# Fitting an antibody to the DNA-binding domain of FadR

How does an antibody cover a surface where oily side chains sit among charges of both signs? Burying hydrocarbon is generally favorable, but a charged group stripped of water needs a partner. This largely helical site lies on the HTH gntR-type domain of the fatty acid metabolism regulator protein (FadR) from Vibrio cholerae serotype O1.

Target sequence: KSPAGFAEKYIIESIWNGRFPPGSILPAERELSELIGVTRTTLREVLQRLARDGWLTIQHGKPTKVNQF

Starting antibody Fv: VH: EVQLVESGGGLVQPGGSLRLSCAASGFKFSKFFINWVRQAPGKGLEWVGEIAPRVFSYTTHYAESVKGRFTISRDDSKNSLYLQMNSLKTEDTAVYYCARGEAFPQYNGNTYDKEQPWGQGTTVTVSS VL: DIVMTQTPLSLSVTPGQPASISCKSSQSLRSFVFGNRLNWVLQKPGQSPQRLIYEVSNRDSGVPDRFSGSGSGTDFTLKISRVEAEDVGVYYCMQDNILWTFGQGTKLEIK

Here is the predicted structure of the unmutated complex.
């Protein structure tokens, strides 16, 4: 199982189980990469993909937000 | 040694308030979910609520039976967890435990901490 | 809300004999990332609860190998291959996938 695949599913399942509820703010990349156990580069790739797929909103200079559904 | 120690229990009248504390030692308190669990006399274990670590924004969740009356907070600098109980009812009479939640698994096979310490409990009696 | 149902609620066992406790959840406890989040907790008389088994079948440190857990999805079982006097107490199944939920408890006594 790839690190990116694991991190992606980790975040999605954490959204569904309420650990990262819709409308909430994700931790900073450093903290989140440490939590999941992947590199910051891997995490960044995953966050961009999740944002592209409509799970997250990423804005320069602002914390990443979990979208509301 | 990994330890949780509850305190602050006592006798209180219905409608009163009480604040419980849980002091942690021997582990990295700030990394863990911490739960309150209670046990009424002669009854089973009942989950009361949880508080998340900072990485999950200290989010709290509560059992429906206590929602709106109980508030969980933590002070990571003091390795301490708190339960503020307001509008107490006789059915809130119980031994209250704090218990460490599990860290979620990590990618590289670093399993979460395999210990689940529980405190010894502190007794709350709500009686006229 | 997830409901955890244990059977039986009480067991009386002759020392050296096996014991088996069933736990059923109202929803699947399966998680791709987090596994089946089913635990077994023992509360011995006069003591605080202590976890015995996590993620269905993994024994906590110091738990004798006569304790074994099995199951998946919604159906789980705790077995004690040879009950000893020190095993008396109340056994709870508990899920920690979505918050925490305990079963009603199974009281184990020695005949």
């Amino acid at each position: 199982k790839s690190p990116a695949g694991f991190a992606e599913k980790y975040i999605i399942e954490s959204i569904w189980n309420g650990r990262f509820p819709p409308g909430s703010i994700l931790p900073a990349e450093r903290e989140l990469s440490e939590l999941i156990g992947v590199t910051r580069t891997t995490l960044r790739e995953v966050l961009q993909r999740l944002a592209r797929d409509g799970w997250l909103t990423i804005q320069h200079g602002k914390p990443t937000k979990v979208n509301q559904f | 040694e990994v330890q949780l120690v509850e305190s602050g229990g006592g006798l209180v009248q219905p409608g009163g308030s009480l604040r419980l504390s849980c002091a942690a030692s021997g582990f990295k308190f700030s990394k863990f979910f911490i739960n309150w669990v209670r046990q009424a006399p002669g009854k089973g274990l009942e989950w009361v609520g949880e508080i998340a670590p900072r990485v999950f924004s200290y989010t709290t969740h509560y059992a429906e039976s206590v929602k709106g009356r109980f508030t969980i907070s933590r002070d990571d600098s003091k390795n301490s967890l708190y339960l503020q109980m307001n509008s107490l009812k006789t059915e809130d009479t119980a031994v209250y435990y704090c218990a460490r939640g599990e860290a979620f698994p990590q990618y590289n096979g670093n399993t979460y901490d395999k210990e689940q310490p529980w405190g010894q409990g502190t007794t709350v009696t709500v009686s006229s | 809300d997830i409901v955890m149902t244990q059977t039986p609620l009480s067991l009386s066992v002759t020392p050296g004999q096996p014991a088996s406790i069933s736990c059923k959840s109202s929803q699947s406890l399966r998680s791709f990332v987090f596994g089946n989040r089913l635990n077994w907790v023992l509360q011995k008389p006069g003591q605080s609860p202590q976890r015995l088994i996590y993620e269905v079948s993994n024994r906590d440190s110091g738990v004798p190998d006569r304790f074994s857990g099995s199951g998946s999805g919604t159906d789980f079982t705790l077995k004690i291959s040879r009950v000893e006097a020190e095993d008396v107490g109340v056994y709870y199944c508990m899920q920690d996938n979505i918050l925490w939920t305990f079963g009603q408890g199974t009281k184990l006594e020695i005949k």

Every structure here is computed, and every statement about binding rests on a prediction rather than a measurement. Each round modifies the template, the best design so far. Binder residues are marked heavy or light and numbered sequentially along each chain; all other residues belong to the target.

## Round 1: heavy Phe56Glu/Tyr107Gln and light Val33Tyr

Heavy Phe56 in CDR-H2 rests on target Arg19, Phe20 and Leu35. Heavy Tyr107 in CDR-H3 covers the target's N-terminus, and light Val33 in CDR-L1 meets Phe6, Lys9, Tyr10 and Glu13. What happens when all three change?

Prediction: The modelled interaction gets far weaker, and the template stays. No reliable pose emerges. Exchanging two aromatic rings for polar groups while enlarging the valine probably spoils the fit, though the effects cannot be separated.

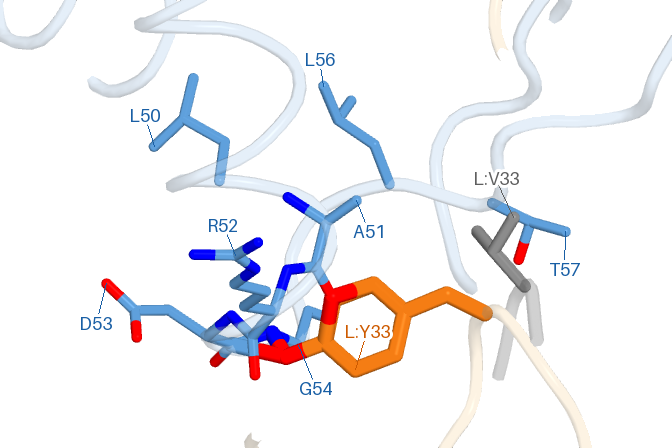
Light Val33Tyr, with the old binder overlaid on the new pose, shows the old side chain in gray, the new in orange and target residues including Arg52 and Asp53 in blue. These views use one predicted model apiece and draw its polar contacts as dashes; the text goes by what most predictions agree on, which may be fewer bonds.

## Round 2: heavy Glu50Thr/Arg54Val

In CDR-H2, heavy Glu50 forms a salt bridge with target Arg19, and heavy Arg54 with Glu31. How much do these charges matter?

Prediction: The pair is predicted to be tolerated, but is not kept. Both bridges vanish, while heavy Phe104 reaches Leu35 and light Phe34 reaches Arg19. The bridges may barely repay the cost of shedding water.

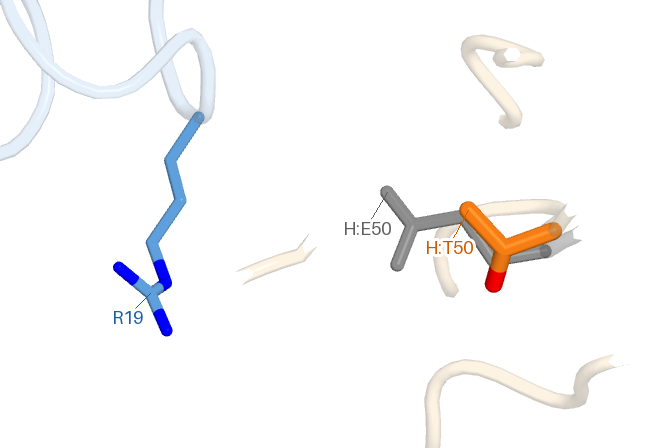
Heavy Glu50Thr is shown with target Arg19.

## Round 3: heavy Gln106Val and light Ser31Lys/Val33Ala

Heavy Gln106 hydrogen-bonds to the backbone of target Glu34 and Leu35. Light Ser31 hydrogen-bonds to Glu13, which light Val33 also touches. How does this combination fare?

Prediction: Predicted affinity holds about level, leaving the template unchanged. Heavy Val106 lies against Phe6, Tyr10 and Ile36, light Lys31 bonds through its backbone to Lys9, and light Ala33 retains most of the valine's contacts. New packing may offset the lost hydrogen bonds.

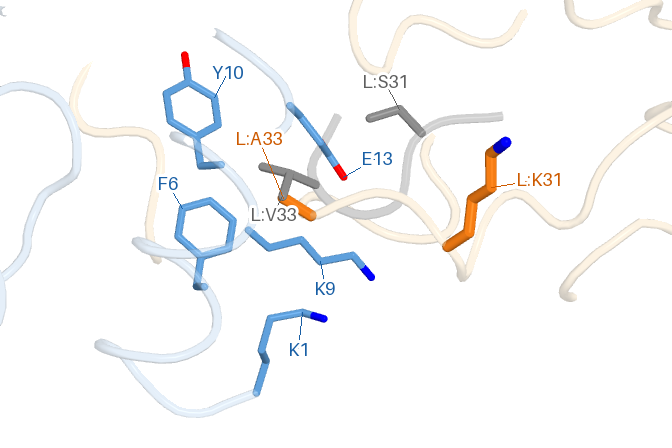
Light Ser31Lys/Val33Ala is shown with target Phe6, Lys9, Tyr10 and Glu13.

## Round 4: heavy Arg54Tyr

Heavy Arg54 pairs with target Glu31. What follows when a neutral ring replaces it?

Prediction: The variant performs much like the template in silico and is set aside. The tyrosine only grazes Glu31, while heavy Lys31 gains a salt bridge to Glu34. Again, the original charge pair looks dispensable.

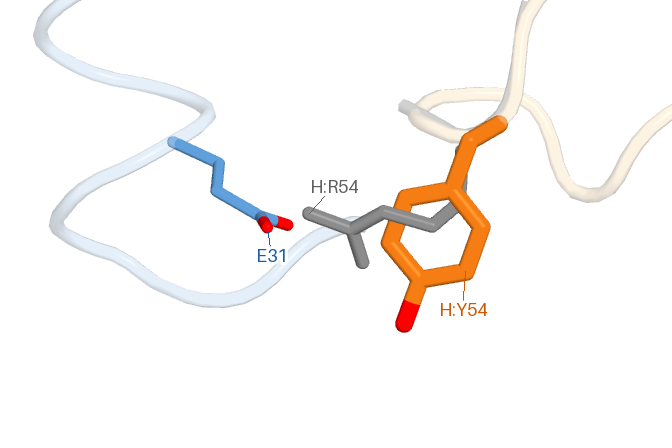
Heavy Arg54Tyr is shown with target Glu31.

## Round 5: heavy Tyr107Ile

Heavy Tyr107 touches target Ser2, Pro3, Phe6 and Val38 and hydrogen-bonds to the backbone of Lys1 and Ile36. Does the ring matter?

Prediction: The modelled interaction hardly changes, and tyrosine stays. Isoleucine loses the Lys1 bond but keeps the backbone pairing with Ile36 and still covers Pro3, Phe6 and Val38. Nonpolar bulk appears sufficient.

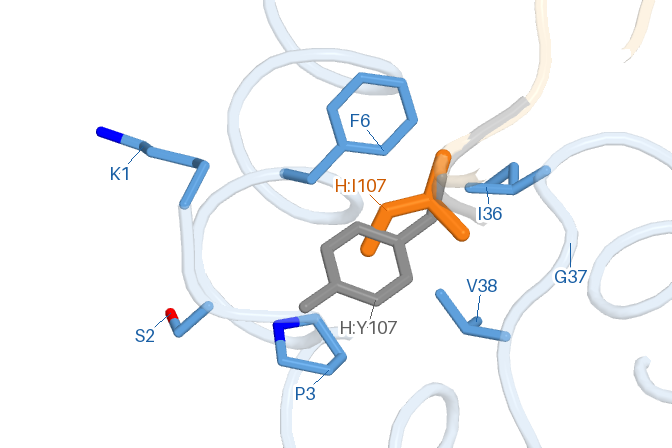
Heavy Tyr107Ile is shown with target Lys1, Pro3, Phe6, Ile36 and Val38.

## Round 6: light Phe34Asn

Light Phe34 in CDR-L1 leans on target Tyr10 and Glu13. What does a small amide do here?

Prediction: It is predicted to be tolerated, without being adopted. Asparagine makes no lasting contact, but heavy Pro105 now meets Tyr10 and light Phe32 meets Trp16, which may compensate.

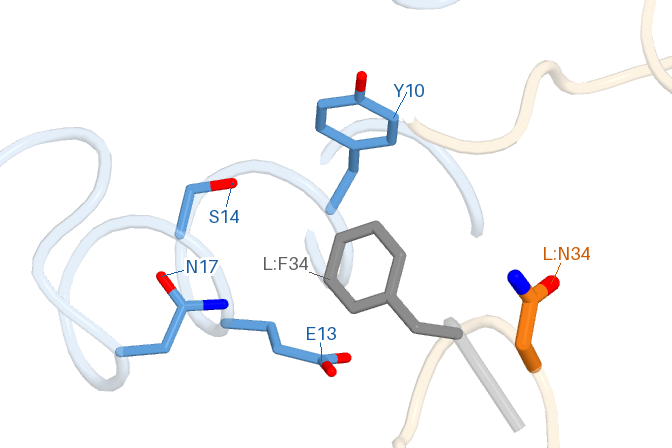
Light Phe34Asn is shown with target Tyr10, Glu13, Ser14 and Asn17.

## Round 7: heavy Phe56Leu

Heavy Phe56 spans target Arg19, Phe20 and Leu35. How does a smaller hydrophobe compare?

Prediction: It is expected to be a comparable binder, so the template stands. Leucine reaches only Phe20, while heavy Glu102 picks up Arg19 and heavy Phe104 picks up Leu35. CDR-H3 seems to cover the vacated surface.

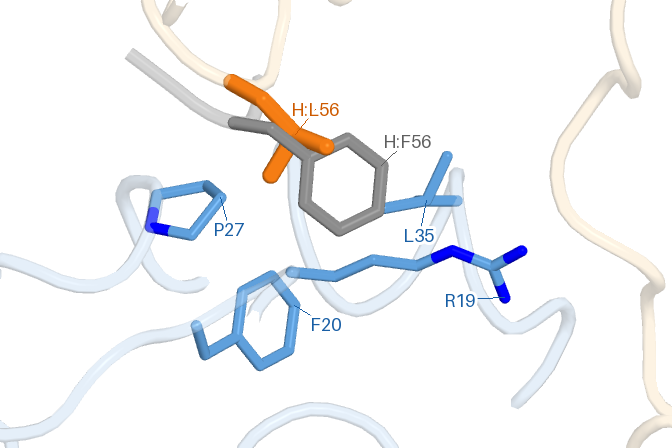
Heavy Phe56Leu is shown with target Arg19, Phe20, Pro27 and Leu35.

## Round 8: heavy Phe104Leu/Gln106Lys/Thr111Asn

In CDR-H3, heavy Phe104 contacts target Tyr10 and Arg19, heavy Gln106 bonds to the backbone of Glu34 and Leu35, and heavy Thr111 has no steady partner. What is the joint effect?

Prediction: Predicted affinity rises, and all three enter the template. Heavy Leu104 only brushes the ring's former partners, and heavy Asn111 stays out of contact. Heavy Lys106 keeps the Glu34 bond and rests on Ile36. Its charge may suit the carbonyls at this helix end, but no substitution is tested alone.

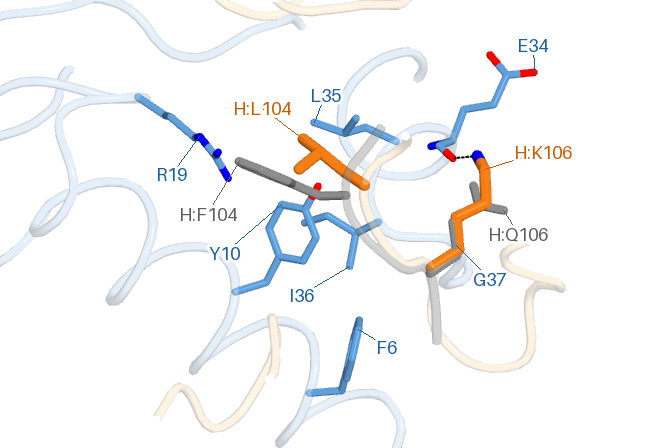
Heavy Phe104Leu/Gln106Lys is shown with target Tyr10, Arg19, Glu34 and Ile36.

## Round 9: heavy Gln116Met

Heavy Gln116, late in CDR-H3, makes no stable target contact. Does its identity matter?

Prediction: The variant slightly outperforms the template in silico and replaces it. Methionine makes no stable contact either, so the contacts leave this gain unexplained.

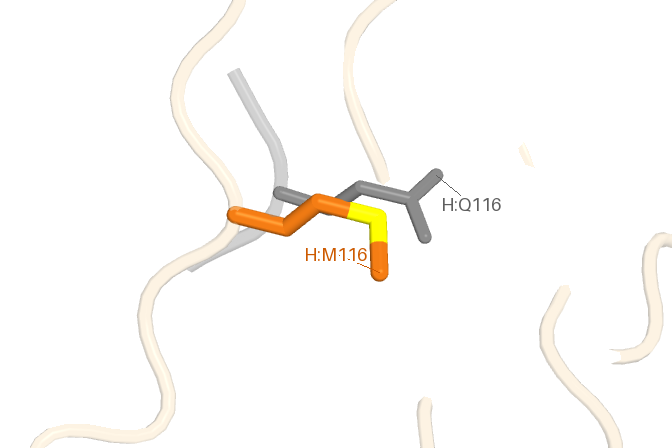
Heavy Gln116Met is shown with no target residue near enough to draw.

## Round 10: light Asn97Leu/Ile98Lys

Neither light Asn97 nor light Ile98 in CDR-L3 consistently reaches the target. What comes of changing both?

Prediction: The design is expected to be a stronger binder, and both are kept. Light Lys98 lies against target Asn17, which light Leu97 skims. Drawing another loop into the interface plausibly helps, though either substitution could be responsible.

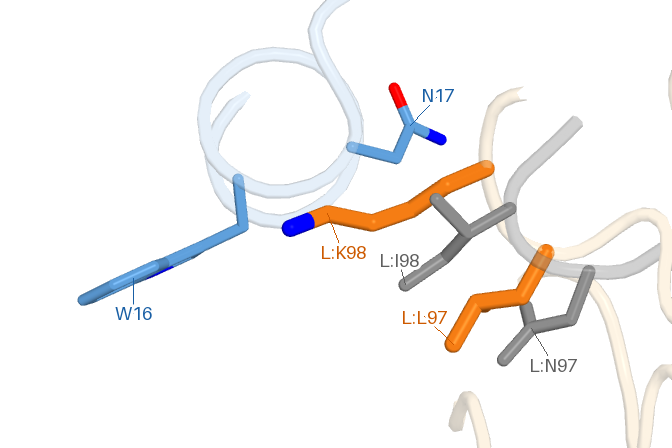
Light Asn97Leu/Ile98Lys is shown with target Trp16 and Asn17.

## Round 11: heavy Tyr107Trp and light Asp96Tyr

Heavy Tyr107 bonds to the backbone of target Lys1, and light Asp96 lies just within reach of Arg19. What do larger side chains bring?

Prediction: The pair is predicted to be damaging and is dropped. Tryptophan keeps the packing without the Lys1 bond, light Tyr96 finds no partner, and heavy Asn108 loses its hold on Gly37. Crowding in CDR-H3 or removing a negative charge near Arg19 could be the cause.

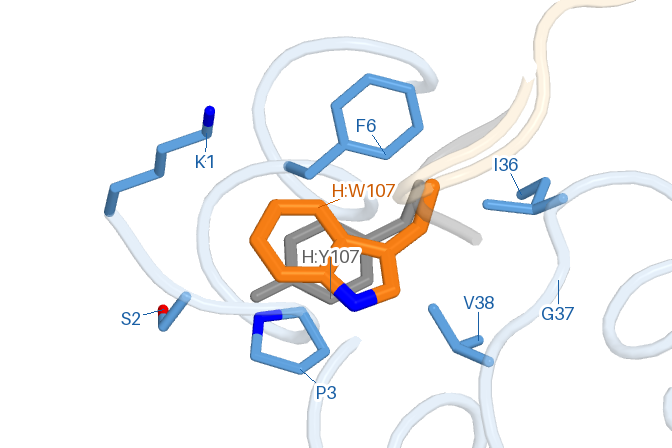
Heavy Tyr107Trp is shown with target Lys1, Pro3, Phe6, Gly37 and Val38.

## Round 12: heavy Val55Ile and light Phe32Leu

Heavy Val55 touches target Pro27 and Leu35. Light Phe32 touches Lys1 and Lys9, and its backbone bonds to Glu13. How do these nonpolar swaps fare?

Prediction: Predicted affinity barely moves, and neither is kept. Heavy Ile55 adds contact with Glu31, while light Leu32 retains only Lys9. The gains and losses may cancel.

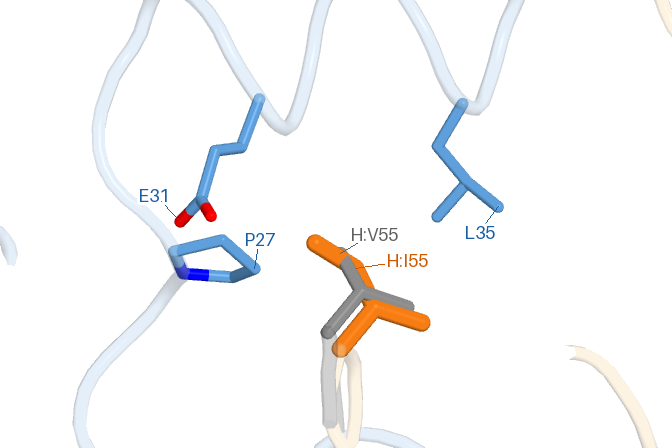
Heavy Val55Ile is shown with target Pro27, Glu31 and Leu35.

## Round 13: light Phe34Tyr

Light Phe34 still rests on target Tyr10 and Glu13. What does adding a hydroxyl do?

Prediction: Predicted affinity falls, so phenylalanine stays. Tyrosine leaves those partners to hydrogen-bond with Ser14 and Arg19, and light Lys98 loses Asn17. Since asparagine gives up the same packing without penalty, the likelier problem is a repositioned bulky ring disturbing its neighbors.

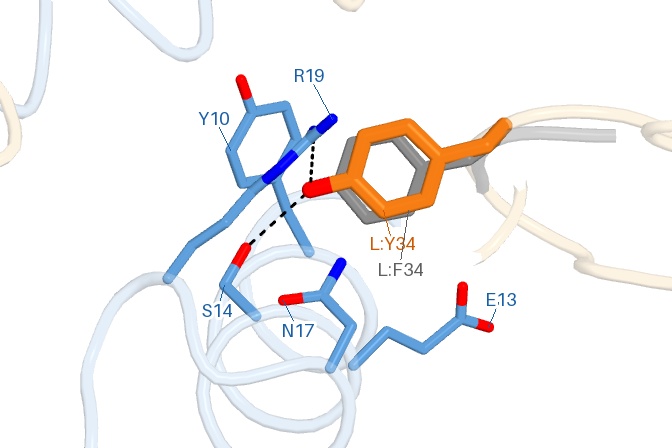
Light Phe34Tyr is shown with target Tyr10, Glu13, Ser14, Asn17 and Arg19.

## Round 14: heavy Gly101Glu and light Phe32Leu

Heavy Gly101 in CDR-H3 has no steady contact, while light Phe32 meets target Lys1, Lys9 and Glu13. How does the leucine swap fare in different company?

Prediction: The modelled interaction gets slightly stronger, and both carry forward. Heavy Glu101 just reaches Arg19, and light Leu32 grazes Lys9 and Glu13. Attraction to Arg19 is a plausible contributor, though the glutamate is never tested alone.

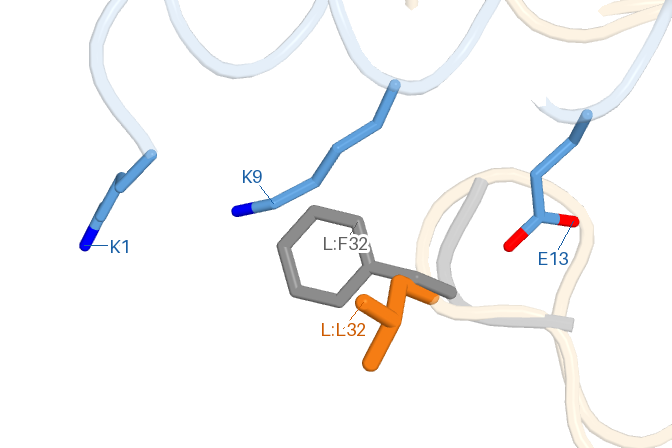
Light Phe32Leu is shown with target Lys1, Lys9 and Glu13.

## Round 15: heavy Phe56His and light Leu97Val

Heavy Phe56 covers target Arg19, Phe20 and Leu35, and light Leu97 now sits against Trp16. What follows from a polar ring and a shorter branch?

Prediction: The variant underperforms in silico and is discarded. Histidine bonds to the Arg19 backbone but loses Leu35, while valine leaves Trp16 and only skims Asn17 and Arg19. Heavy Leu56 also loses Leu35, without penalty, so added polarity or the missing Trp16 contact seems the likelier cause.

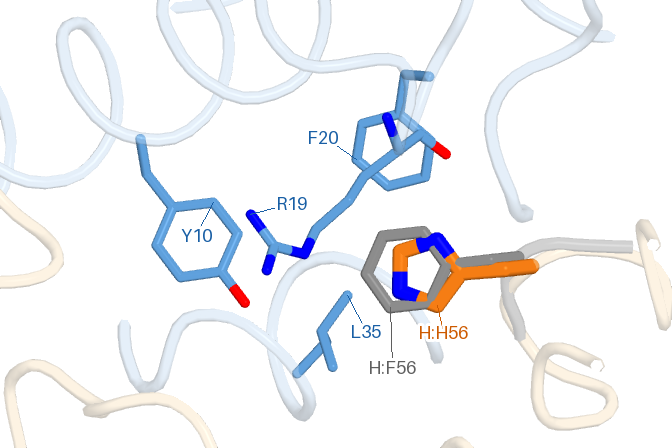
Heavy Phe56His is shown with target Tyr10, Arg19, Phe20 and Leu35.

## Round 16: light Phe34Ala

Light Phe34 contacts target Tyr10 and Glu13. What if only a methyl group remains?

Prediction: The modelled interaction is about as strong, and the template is retained. Alanine loses those contacts, but heavy Glu101 forms a salt bridge with Arg19 and light Leu32 settles against Glu13, perhaps making up the difference.

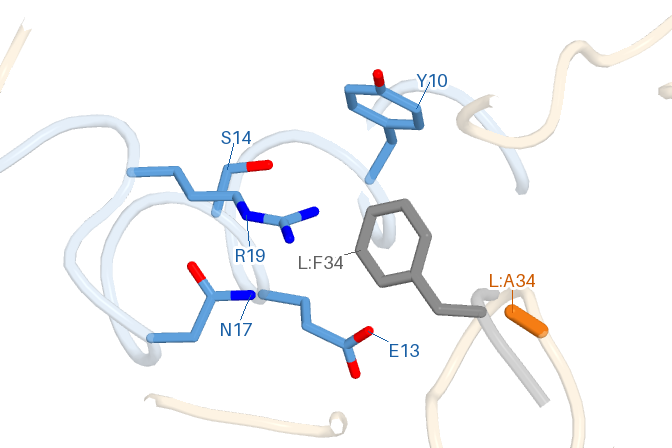
Light Phe34Ala is shown with target Tyr10, Glu13 and Arg19.

## Round 17: light Leu32Arg/Lys98Val

Light Leu32 brushes target Lys9 and Glu13, while light Lys98 lies on Trp16 and Asn17. What happens when positive charge moves from CDR-L3 to CDR-L1?

Prediction: The pair is predicted to be slightly advantageous and joins the template. Arginine packs against Lys9 despite their like charges, valine keeps Asn17, and heavy Asn108 gains a backbone pairing with Gly37. These contacts may outweigh the repulsion, but the credit cannot be divided.

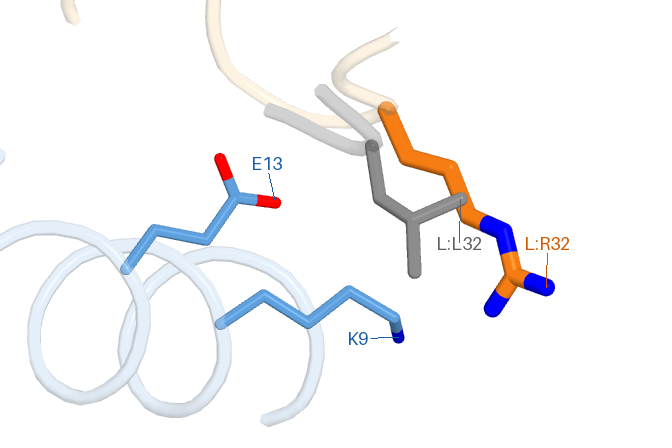
Light Leu32Arg is shown with target Lys9 and Glu13.

## Round 18: heavy Phe33Ala/Val55Ile and light Phe34Gly

Heavy Phe33 in CDR-H1 leans on target Arg19, heavy Val55 on Pro27, Glu31 and Leu35, and light Phe34 on Tyr10 and Glu13. What results from removing two rings and extending the valine?

Prediction: This is expected to be a weaker binder and is not kept. Isoleucine preserves the valine's contacts, alanine scarcely reaches Arg19, and glycine has no partner. Heavy Glu50 and heavy Glu101 both gain salt bridges to Arg19, apparently too little compensation. Earlier tolerance at the other two positions casts suspicion on heavy Phe33Ala, although glycine could also loosen CDR-L1.

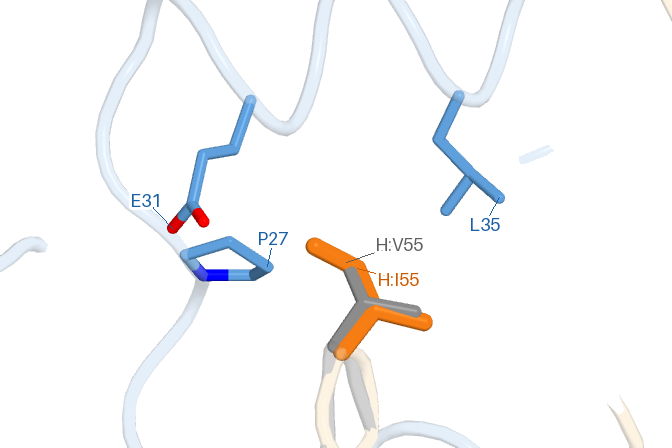
Heavy Val55Ile is shown with target Pro27, Glu31 and Leu35.

## The resulting design

The best design comes from round 17 and is expected to be a far stronger binder than the start. It carries heavy Gly101Glu/Phe104Leu/Gln106Lys/Thr111Asn/Gln116Met and light Phe32Arg/Asn97Leu/Ile98Val.

Final sequence: VH: EVQLVESGGGLVQPGGSLRLSCAASGFKFSKFFINWVRQAPGKGLEWVGEIAPRVFSYTTHYAESVKGRFTISRDDSKNSLYLQMNSLKTEDTAVYYCAREEALPKYNGNNYDKEMPWGQGTTVTVSS VL: DIVMTQTPLSLSVTPGQPASISCKSSQSLRSRVFGNRLNWVLQKPGQSPQRLIYEVSNRDSGVPDRFSGSGSGTDFTLKISRVEAEDVGVYYCMQDLVLWTFGQGTKLEIK

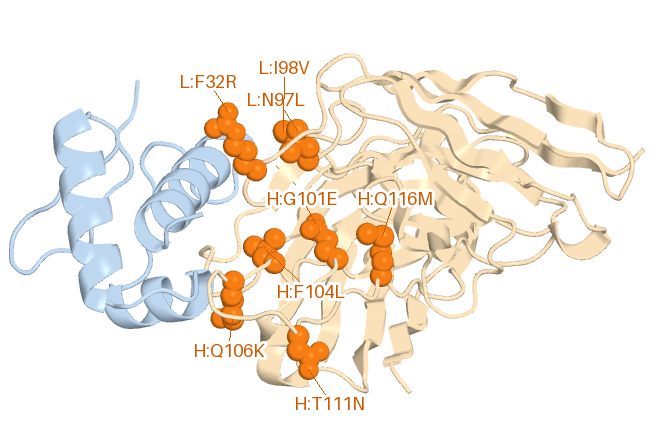
The final complex shows the target in pale blue and the binder in pale orange, with side chains that differ from the start as orange spheres.

## What this target wants

The predictions favor nonpolar packing supported by hydrogen bonds to the target's backbone. Heavy 107 takes tyrosine or isoleucine against Pro3, Phe6 and Val38, flanked by heavy Lys106 and heavy Asn108, which bond to Glu34 and Gly37. Heavy 55 suits a branched hydrophobe over Pro27 and Leu35, and heavy 56 suits phenylalanine or leucine against Phe20. Around Arg19, cover from heavy Phe33 seems more useful than additional salt bridges.

A small hydrophobe at light 33 fits against Phe6, Lys9 and Tyr10, while light Leu97 and light Val98 are favored near Trp16 and Asn17. Light 34 accepts phenylalanine, asparagine or alanine.

The predictions argue against tyrosine at light 34, despite its new hydrogen bonds. With less certainty, because the substitutions come in groups, they also disfavor polar residues at heavy 56, glutamine or tryptophan at heavy 107, tyrosine at light 33 or light 96, and stripping the rings from heavy 33 and light 34 together.